The target is a protein from Cutibacterium avidum annotated as "Tat pathway signal sequence", possibly a single domain of it. Its binding site comprises a helical stretch, neighbouring strands and several loops. The binder is a 70-residue minibinder.

Target sequence: MSVRHPAEWVEKPSHSKVFTKMFTDETGWMYIAGDYSDNTDPVLVHNRLEVRMTGNVDGFEAKGWDEITVKGAGEAVKCPFVFNREGKRAYGWWLIASLPAPIGGTSVVSINLLTEDTDFVDKVIPTMELHDQ

Starting binder: RPRYPDFTPGSAAEVIAVAARYLSARELEELLDEVEDFEDDDMFPISKRSPADRLYRGFLVFLKLQDRRR

This is the structural model for those sequences.
């Protein structure tokens, strides 16, 4: 899969086994998992992420999901959420997209911002593309 | 008739015992994988709640999401 980030954002090592790439300018973060799950339903992937984060992250609250279009995807969702980081409110989105059957497989892009900048997220979505290889 | 358990967990083992009454073995394994394999990092610092409380919160959400299946 491919996705674009701002040119001034720098790739840094990710310590996540799942989100293996990370880009940041220290005010926003983009984490990428190109092979997150074999599941072909992005809503089920969202649900597992909600369980994970609600148990482990202070102030975490999932805000549901909306269907989106991602190039090469059969189904995709945008999943806004909020959480507390260092005593301050932070804003997040999972962009979850699945290759259509029979290929299958689901990718996740996690975007975290210090402000609720939905316009930034809406500009990222058209740059996201799944590849069947 | 309550759909969700309501108790104060004393240990992770107590939460697992209760969760096993609502979840299949596969579902319980899935819950544990999501909650207990979480790694602390700079963006998502792990909560300071007890391991039992973290697992209980994940379990309640897991049950909620099953009831809202598509």

All structures and binding changes here come from computer prediction, not from experiments. Each variant is made from, and compared with, the best design so far. Residues belong to the binder unless marked as the target's.

Problem: Determine whether the Phe38→Ile + Ile46→Leu variant retains, exceeds or falls short of the starting design's binding.

Solution: It is predicted to fall short. In the binder's loop, Phe38 rests against target Arg52, Met53, Asn56 and Val57, while Ile46 only grazes target Asn56. The variant cannot be placed reliably, but isoleucine may cover this patch less well than a broad ring.

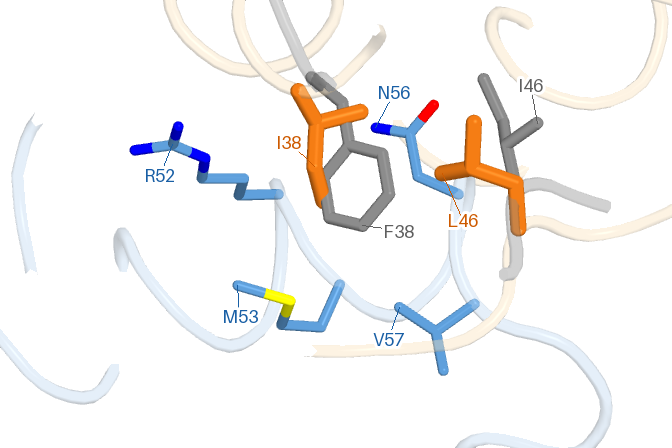
Phe38→Ile + Ile46→Leu near target Arg52, Met53, Asn56 and Val57, with old side chains gray, new ones orange and target residues blue. In every panel, a dashed line is a polar contact in that particular model; only those that persist from model to model count as bonds in the text.

Problem: Would Glu30→Lys + Phe38→Leu outcompete the best design so far?

Solution: No, it is predicted to lose. Leu38 merely brushes target Asn56. In helix 2, Lys30 gives up the contact with target Arg48, plausibly through charge repulsion, and Glu34 loses its salt bridges to target Arg48 and Arg52. Either substitution could be responsible.

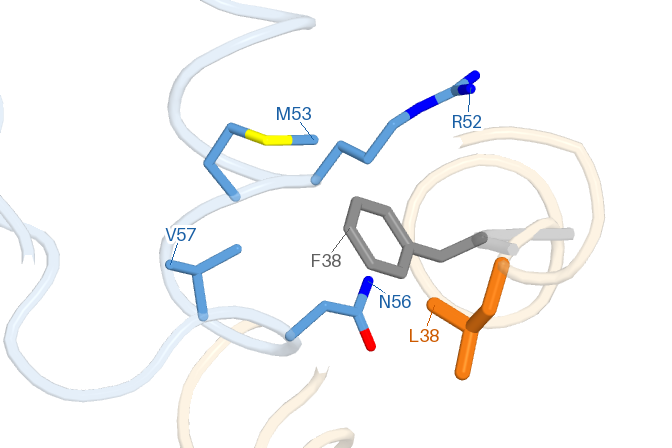
Phe38→Leu with target Arg52, Met53, Asn56 and Val57.

Problem: What would you expect Met43→Phe + Gly58→Ala to do to binding strength, if anything?

Solution: The prediction is that they weaken it. Loop residue Met43 lies against target Trp29, Tyr31 and Asn112; Phe43 meets target Met22 and Tyr31 instead, perhaps being too bulky for the same seat. Position 58 stays marginal, and Val35 loses its backbone hydrogen bond to target Asn56.

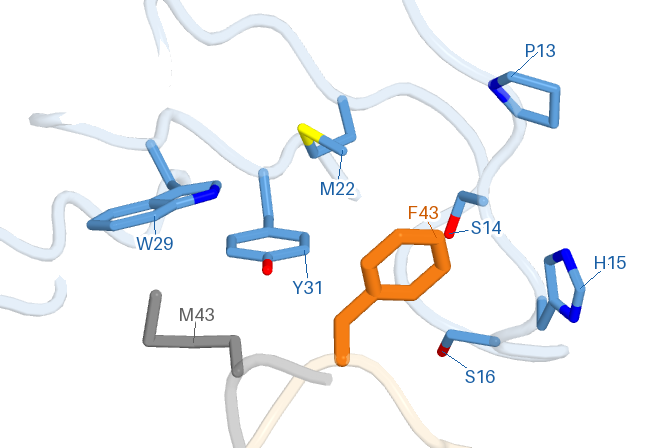
Met43→Phe with target Met22, Trp29 and Tyr31.

Problem: Assess whether Val61→Asp + Leu65→Tyr is likely to gain or lose affinity.

Solution: A large loss is predicted. On helix 3, Val61 contacts target Glu50, Val51 and Thr54, and Leu65 contacts target Asn47 and Glu50. No dependable pose emerges; an aspartate beside target Glu50 may be repelled, and tyrosine may crowd the helices.

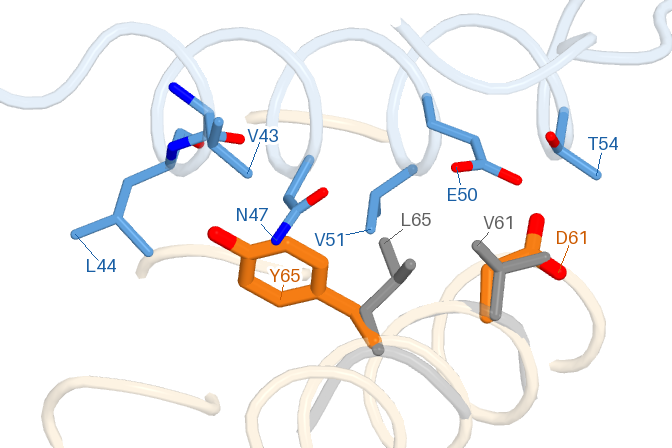
Val61→Asp + Leu65→Tyr, overlaid on the earlier pose, with target Asn47, Glu50, Val51 and Thr54.

Problem: How does binding shift, if at all, with Glu30→Lys + Lys64→Val + Arg70→Phe?

Solution: Predicted binding shifts sharply downward, and the pose is uncertain. Valine cannot replace the salt bridge from Lys64 to target Glu50, and Lys30 brings positive charge near target Arg48. Arg70, which touches target Val43, changes too, so the cause is unresolved.

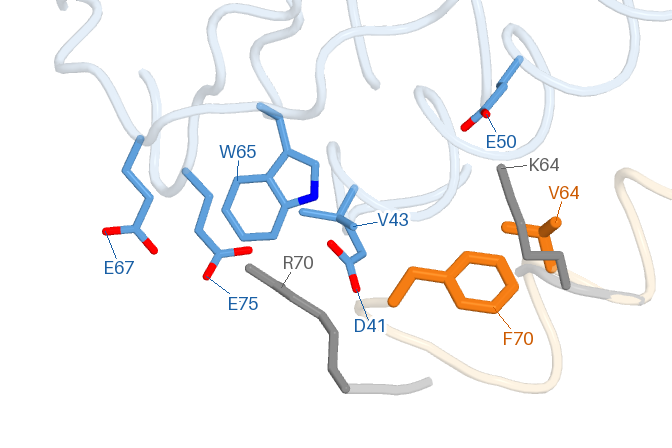
Arg70→Phe and Lys64→Val, overlaid on the earlier pose, with target Val43, Glu50, Trp65 and Glu75.

Problem: Determine whether Ser47→Phe + Arg54→Tyr + Arg57→Met retains, exceeds or falls short of the binding of the best design so far.

Solution: It falls far short in the prediction. Ser47 hydrogen-bonds to target Asp58 and, backbone to backbone, to target Asn56, which Arg54 also hydrogen-bonds. Arg57 is peripheral. The variant has no trustworthy pose, but aromatic rings plausibly disrupt this polar network.

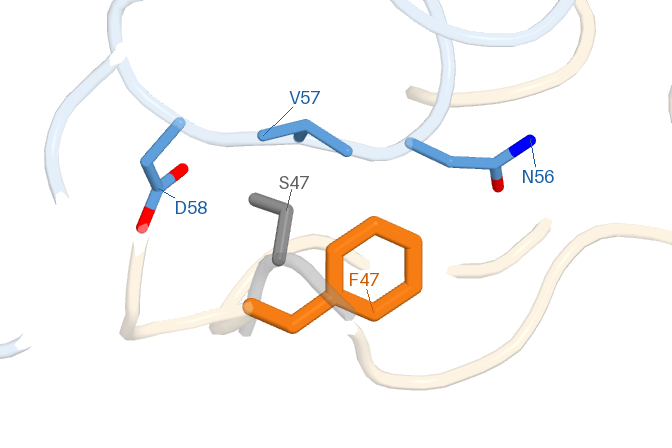
Ser47→Phe, overlaid on the earlier pose, with target Asn56, Val57 and Asp58.

Problem: Would Asp33→Asn + Val35→Gln + Arg49→Lys outcompete the best design so far?

Solution: No, it is expected to lose heavily, and its placement is unclear. Asp33 and Arg49 only skim the target, and Val35 bonds to target Asn56 through its backbone, which glutamine could also do. These contacts do not explain the result.

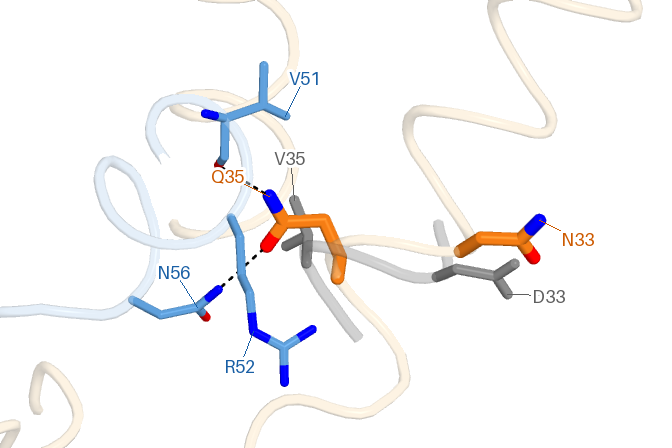
Val35→Gln and Asp33→Asn with target Val51, Arg52 and Asn56.

Problem: What would you expect Val35→Gln + Phe44→Lys to do to binding strength?

Solution: They probably weaken it, by prediction. Loop residue Phe44 sits among target Met53, Val57, Phe81, Phe83 and Asn112, a mostly hydrophobic pocket where a charge should be costly. However, the pose is unreliable, and Gln35 may contribute.

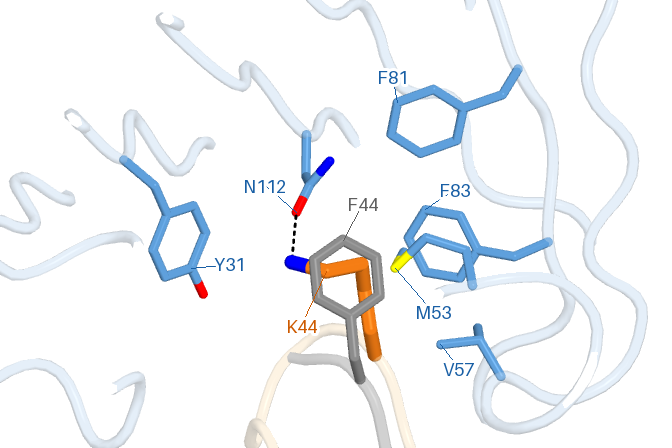
Phe44→Lys with target Met53, Val57, Phe81, Phe83 and Asn112.

Problem: Assess whether Ile46→Leu + Gly58→Thr + Arg70→Gln is likely to gain or lose affinity.

Solution: It is predicted to lose a great deal, with no settled pose. Gly58 lies on helix 3 close to target Val51 and Gly55, where threonine may not fit. The light contacts of Ile46 and Arg70 offer little explanation.

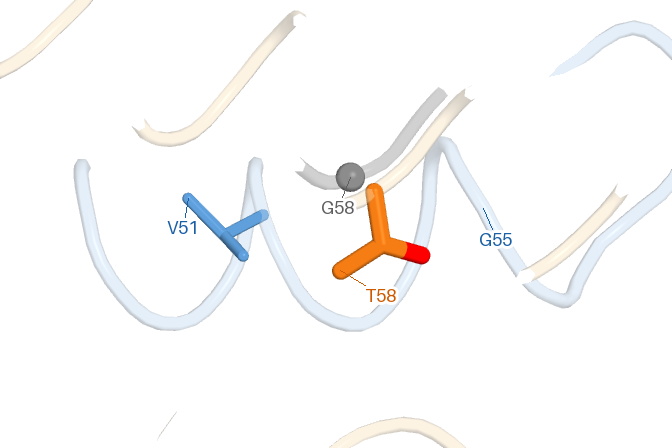
Gly58→Thr with target Val51 and Gly55.

Problem: How does binding shift, if at all, with Glu34→Tyr + Ser47→Tyr?

Solution: Computed binding drops steeply. Tyrosine cannot make the salt bridges of Glu34 to target Arg48 and Arg52, and a ring again replaces the small Ser47 beside target Asp58. Without a credible pose, these effects cannot be separated.

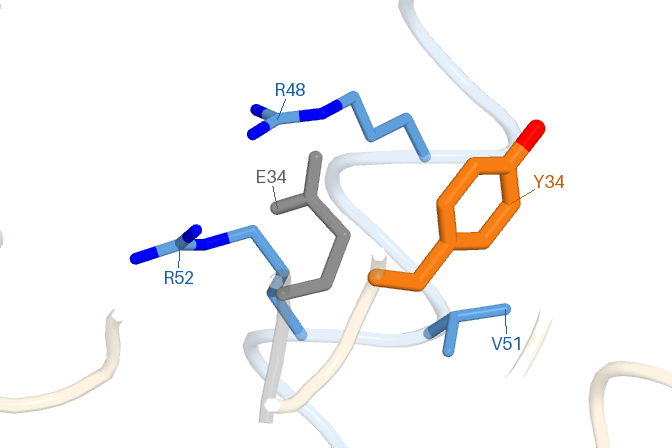
Glu34→Tyr with target Arg48, Val51 and Arg52.

Problem: Determine whether Asp41→Glu + Leu65→Ile retains, exceeds or falls short of the binding of the best design so far.

Solution: It is predicted to retain it. Position 41 makes no lasting contact either way, and the similarly hydrophobic Ile65 still meets target Asn47 and Glu50. The salt bridge from Lys64 to target Glu50 disappears, suggesting it is dispensable. The starting design remains the reference.

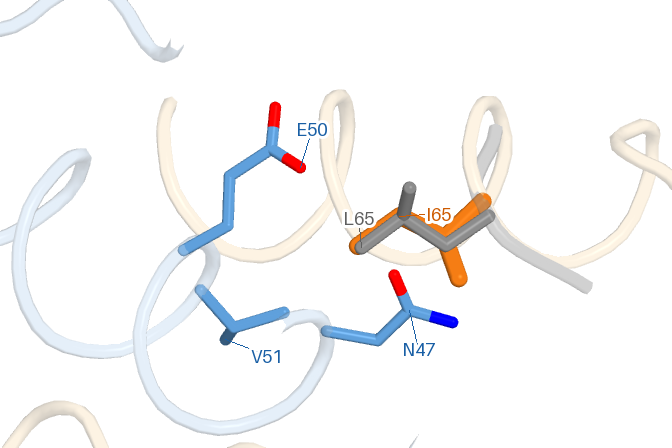
Leu65→Ile with target Asn47, Glu50 and Val51.

Problem: Would Glu30→Asp + Val61→Ala outcompete the best design so far?

Solution: Plausibly not; they look evenly matched in the prediction. Asp30 adds a salt bridge to target Arg48, while the smaller Ala61 keeps target Val51 and Thr54 but loses target Glu50. Neither substitution is kept.

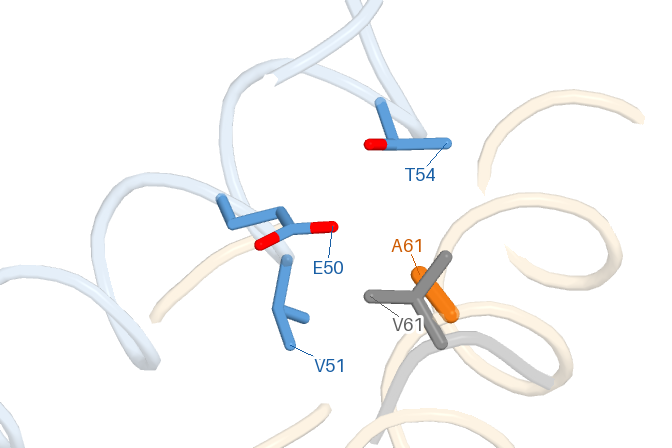
Val61→Ala with target Glu50, Val51 and Thr54.

Problem: What would you expect Ile46→Arg + Leu65→Ile to do to binding strength?

Solution: They are predicted to strengthen it, and both are carried forward. Arg46 only grazes target Asn56, as isoleucine did, and Ile65 keeps target Asn47 but loses target Glu50. These contacts explain little, though Glu39 gains hydrogen bonds to target Ser16 and the target Lys17 backbone, perhaps because the loop settles differently.

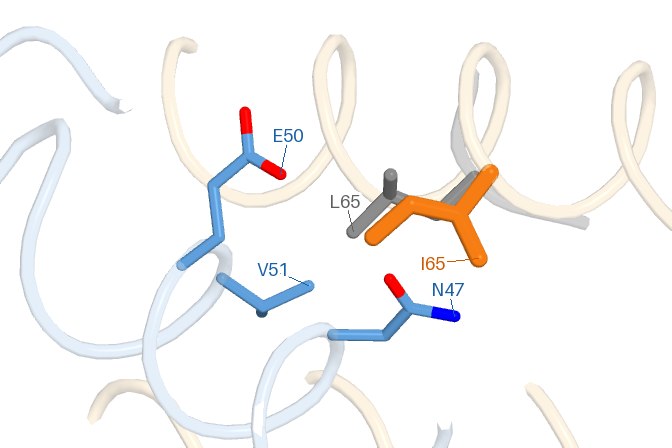
Leu65→Ile with target Asn47, Glu50 and Val51.

Problem: Assess whether Glu39→Asp + Phe62→Ala is likely to gain or lose affinity.

Solution: A gain is predicted, and both substitutions are kept. The shorter Asp39 leaves target Ser16 and Lys17 for a salt bridge with target Arg52, which Asp40 now also engages. Ala62 largely gives up the packing of Phe62 against target Val51. Better charge pairing may outweigh that, or removing bulk may itself help.

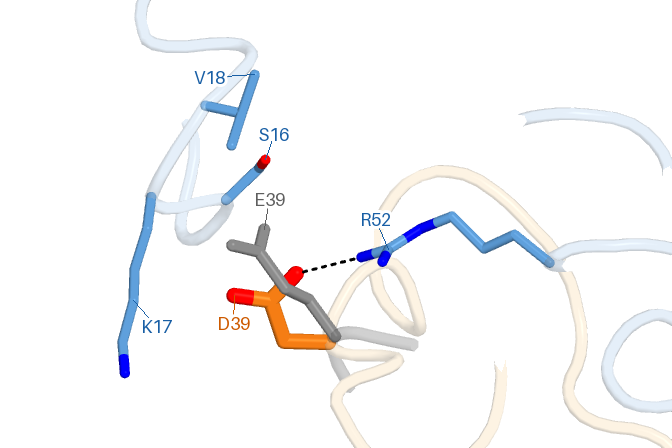
Glu39→Asp with target Ser16, Lys17 and Arg52.

Problem: How does binding shift, if at all, with Tyr56→Arg + Val61→Ala?

Solution: Predicted binding holds about level, and the variant is not adopted. Position 56 has no stable contact before or after. Ala61 again keeps target Val51 and Thr54, suggesting that a small nonpolar side chain suffices.

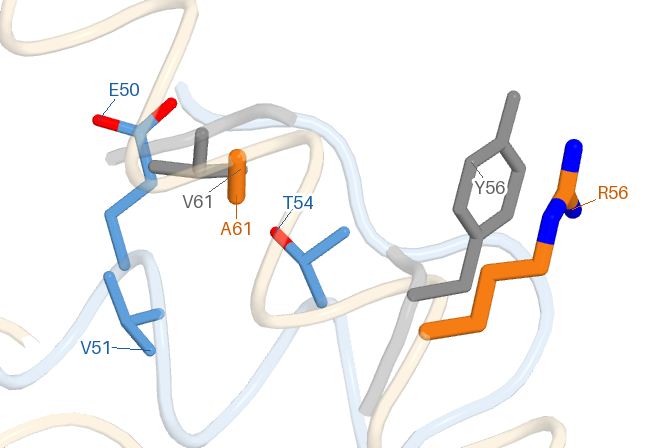
Val61→Ala and Tyr56→Arg with target Glu50, Val51 and Thr54.

Problem: Determine whether Asp39→Glu + Phe44→Glu + Arg57→Leu retains, exceeds or falls short of the binding of the best design so far.

Solution: It is predicted to fall far short. Glu44 still touches target Met53 and Val57 but loses target Phe81, Phe83 and Asn112; as with lysine, charge probably suits this pocket poorly. Glu39 also trades target Arg52 for target Lys17, and Leu57 loses target Thr54, so the blame may be shared.

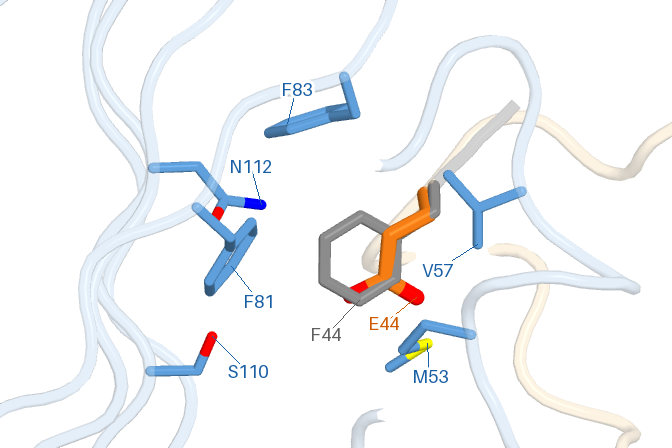
Phe44→Glu with target Met53, Val57, Phe81, Phe83 and Asn112.

Problem: Would Met43→Val + Arg49→Ala + Lys64→Arg outcompete the best design so far?

Solution: Yes, it is predicted to, and all three are kept. Met43 has been lying against target Phe19 and Tyr31. Val43 nestles among target Met22, Trp29, Tyr31 and Asn112, and its backbone hydrogen bond moves from target Asn112 to target Arg85. Ala49 drops faint contacts, and Arg64 gives up the salt bridge to target Glu50. Valine's compact fit is a plausible cause, though it is not tested alone.

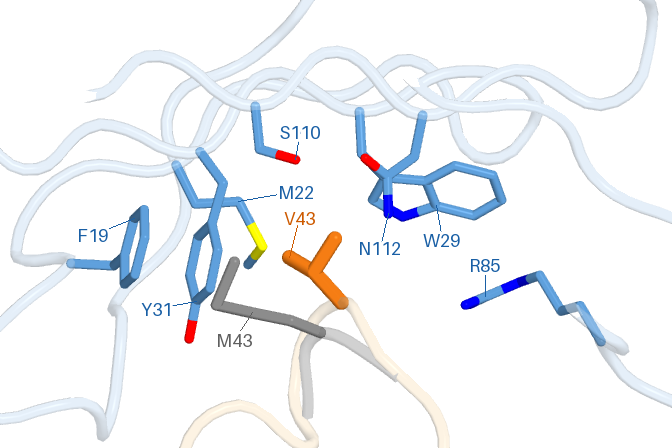
Met43→Val with target Phe19, Met22, Trp29, Tyr31, Arg85 and Asn112.

Problem: What would you expect Asp42→Asn + Ala62→Ile to do to binding strength?

Solution: They are predicted to weaken it greatly, so neither is kept. Loop residue Asp42 hydrogen-bonds to the side chain and backbone of target His15; neutral Asn42 merely touches that residue. Ile62 restores packing against target Val51, but its bulk may displace the binder, as Phe38 and Asp40 also lose contacts.

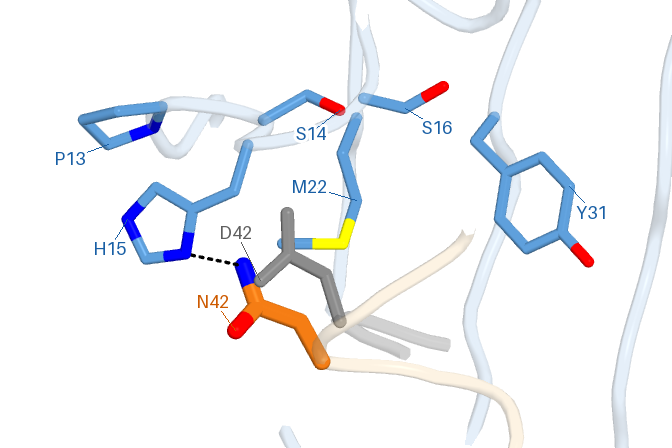
Asp42→Asn with target His15, Ser16 and Met22.

The best design overall carries Glu39→Asp + Met43→Val + Ile46→Arg + Arg49→Ala + Phe62→Ala + Lys64→Arg + Leu65→Ile. It is predicted to bind far better than the starting design, with a confidently modelled interface.

Final binder: RPRYPDFTPGSAAEVIAVAARYLSARELEELLDEVEDFDDDDVFPRSKASPADRLYRGFLVALRIQDRRR

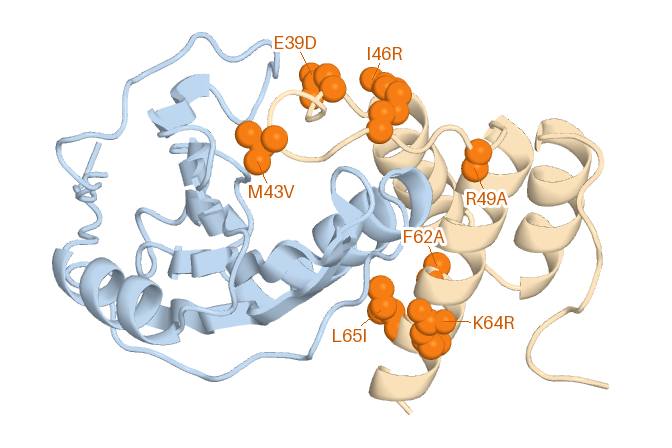
The final complex, with the target pale blue, the binder pale orange and side chains that differ from the start as orange spheres.

Although no substitution is tested alone, the predictions favor a binder whose loop carries much of the interface: aromatic Phe38 against target Arg52, Met53 and Val57, compact Val43 by target Trp29 and Tyr31, and aromatic Phe44 in the pocket by target Met53 and Phe81. Around these they favor acids, with Glu30 and Glu34 facing target Arg48, Glu34, Asp39 and Asp40 pairing with target Arg52, and Asp42 at target His15. Small, polar Ser47 suits target Asn56 and Asp58. Along the target helix, they favor glycine at binder position 58, valine or alanine at 61, alanine at 62 and an aliphatic residue at 65. They argue against charge at 44 or 61, lysine at 30, loss of the ring at 38 or the acids at 34 and 42, and added bulk at 43, 47 or 58.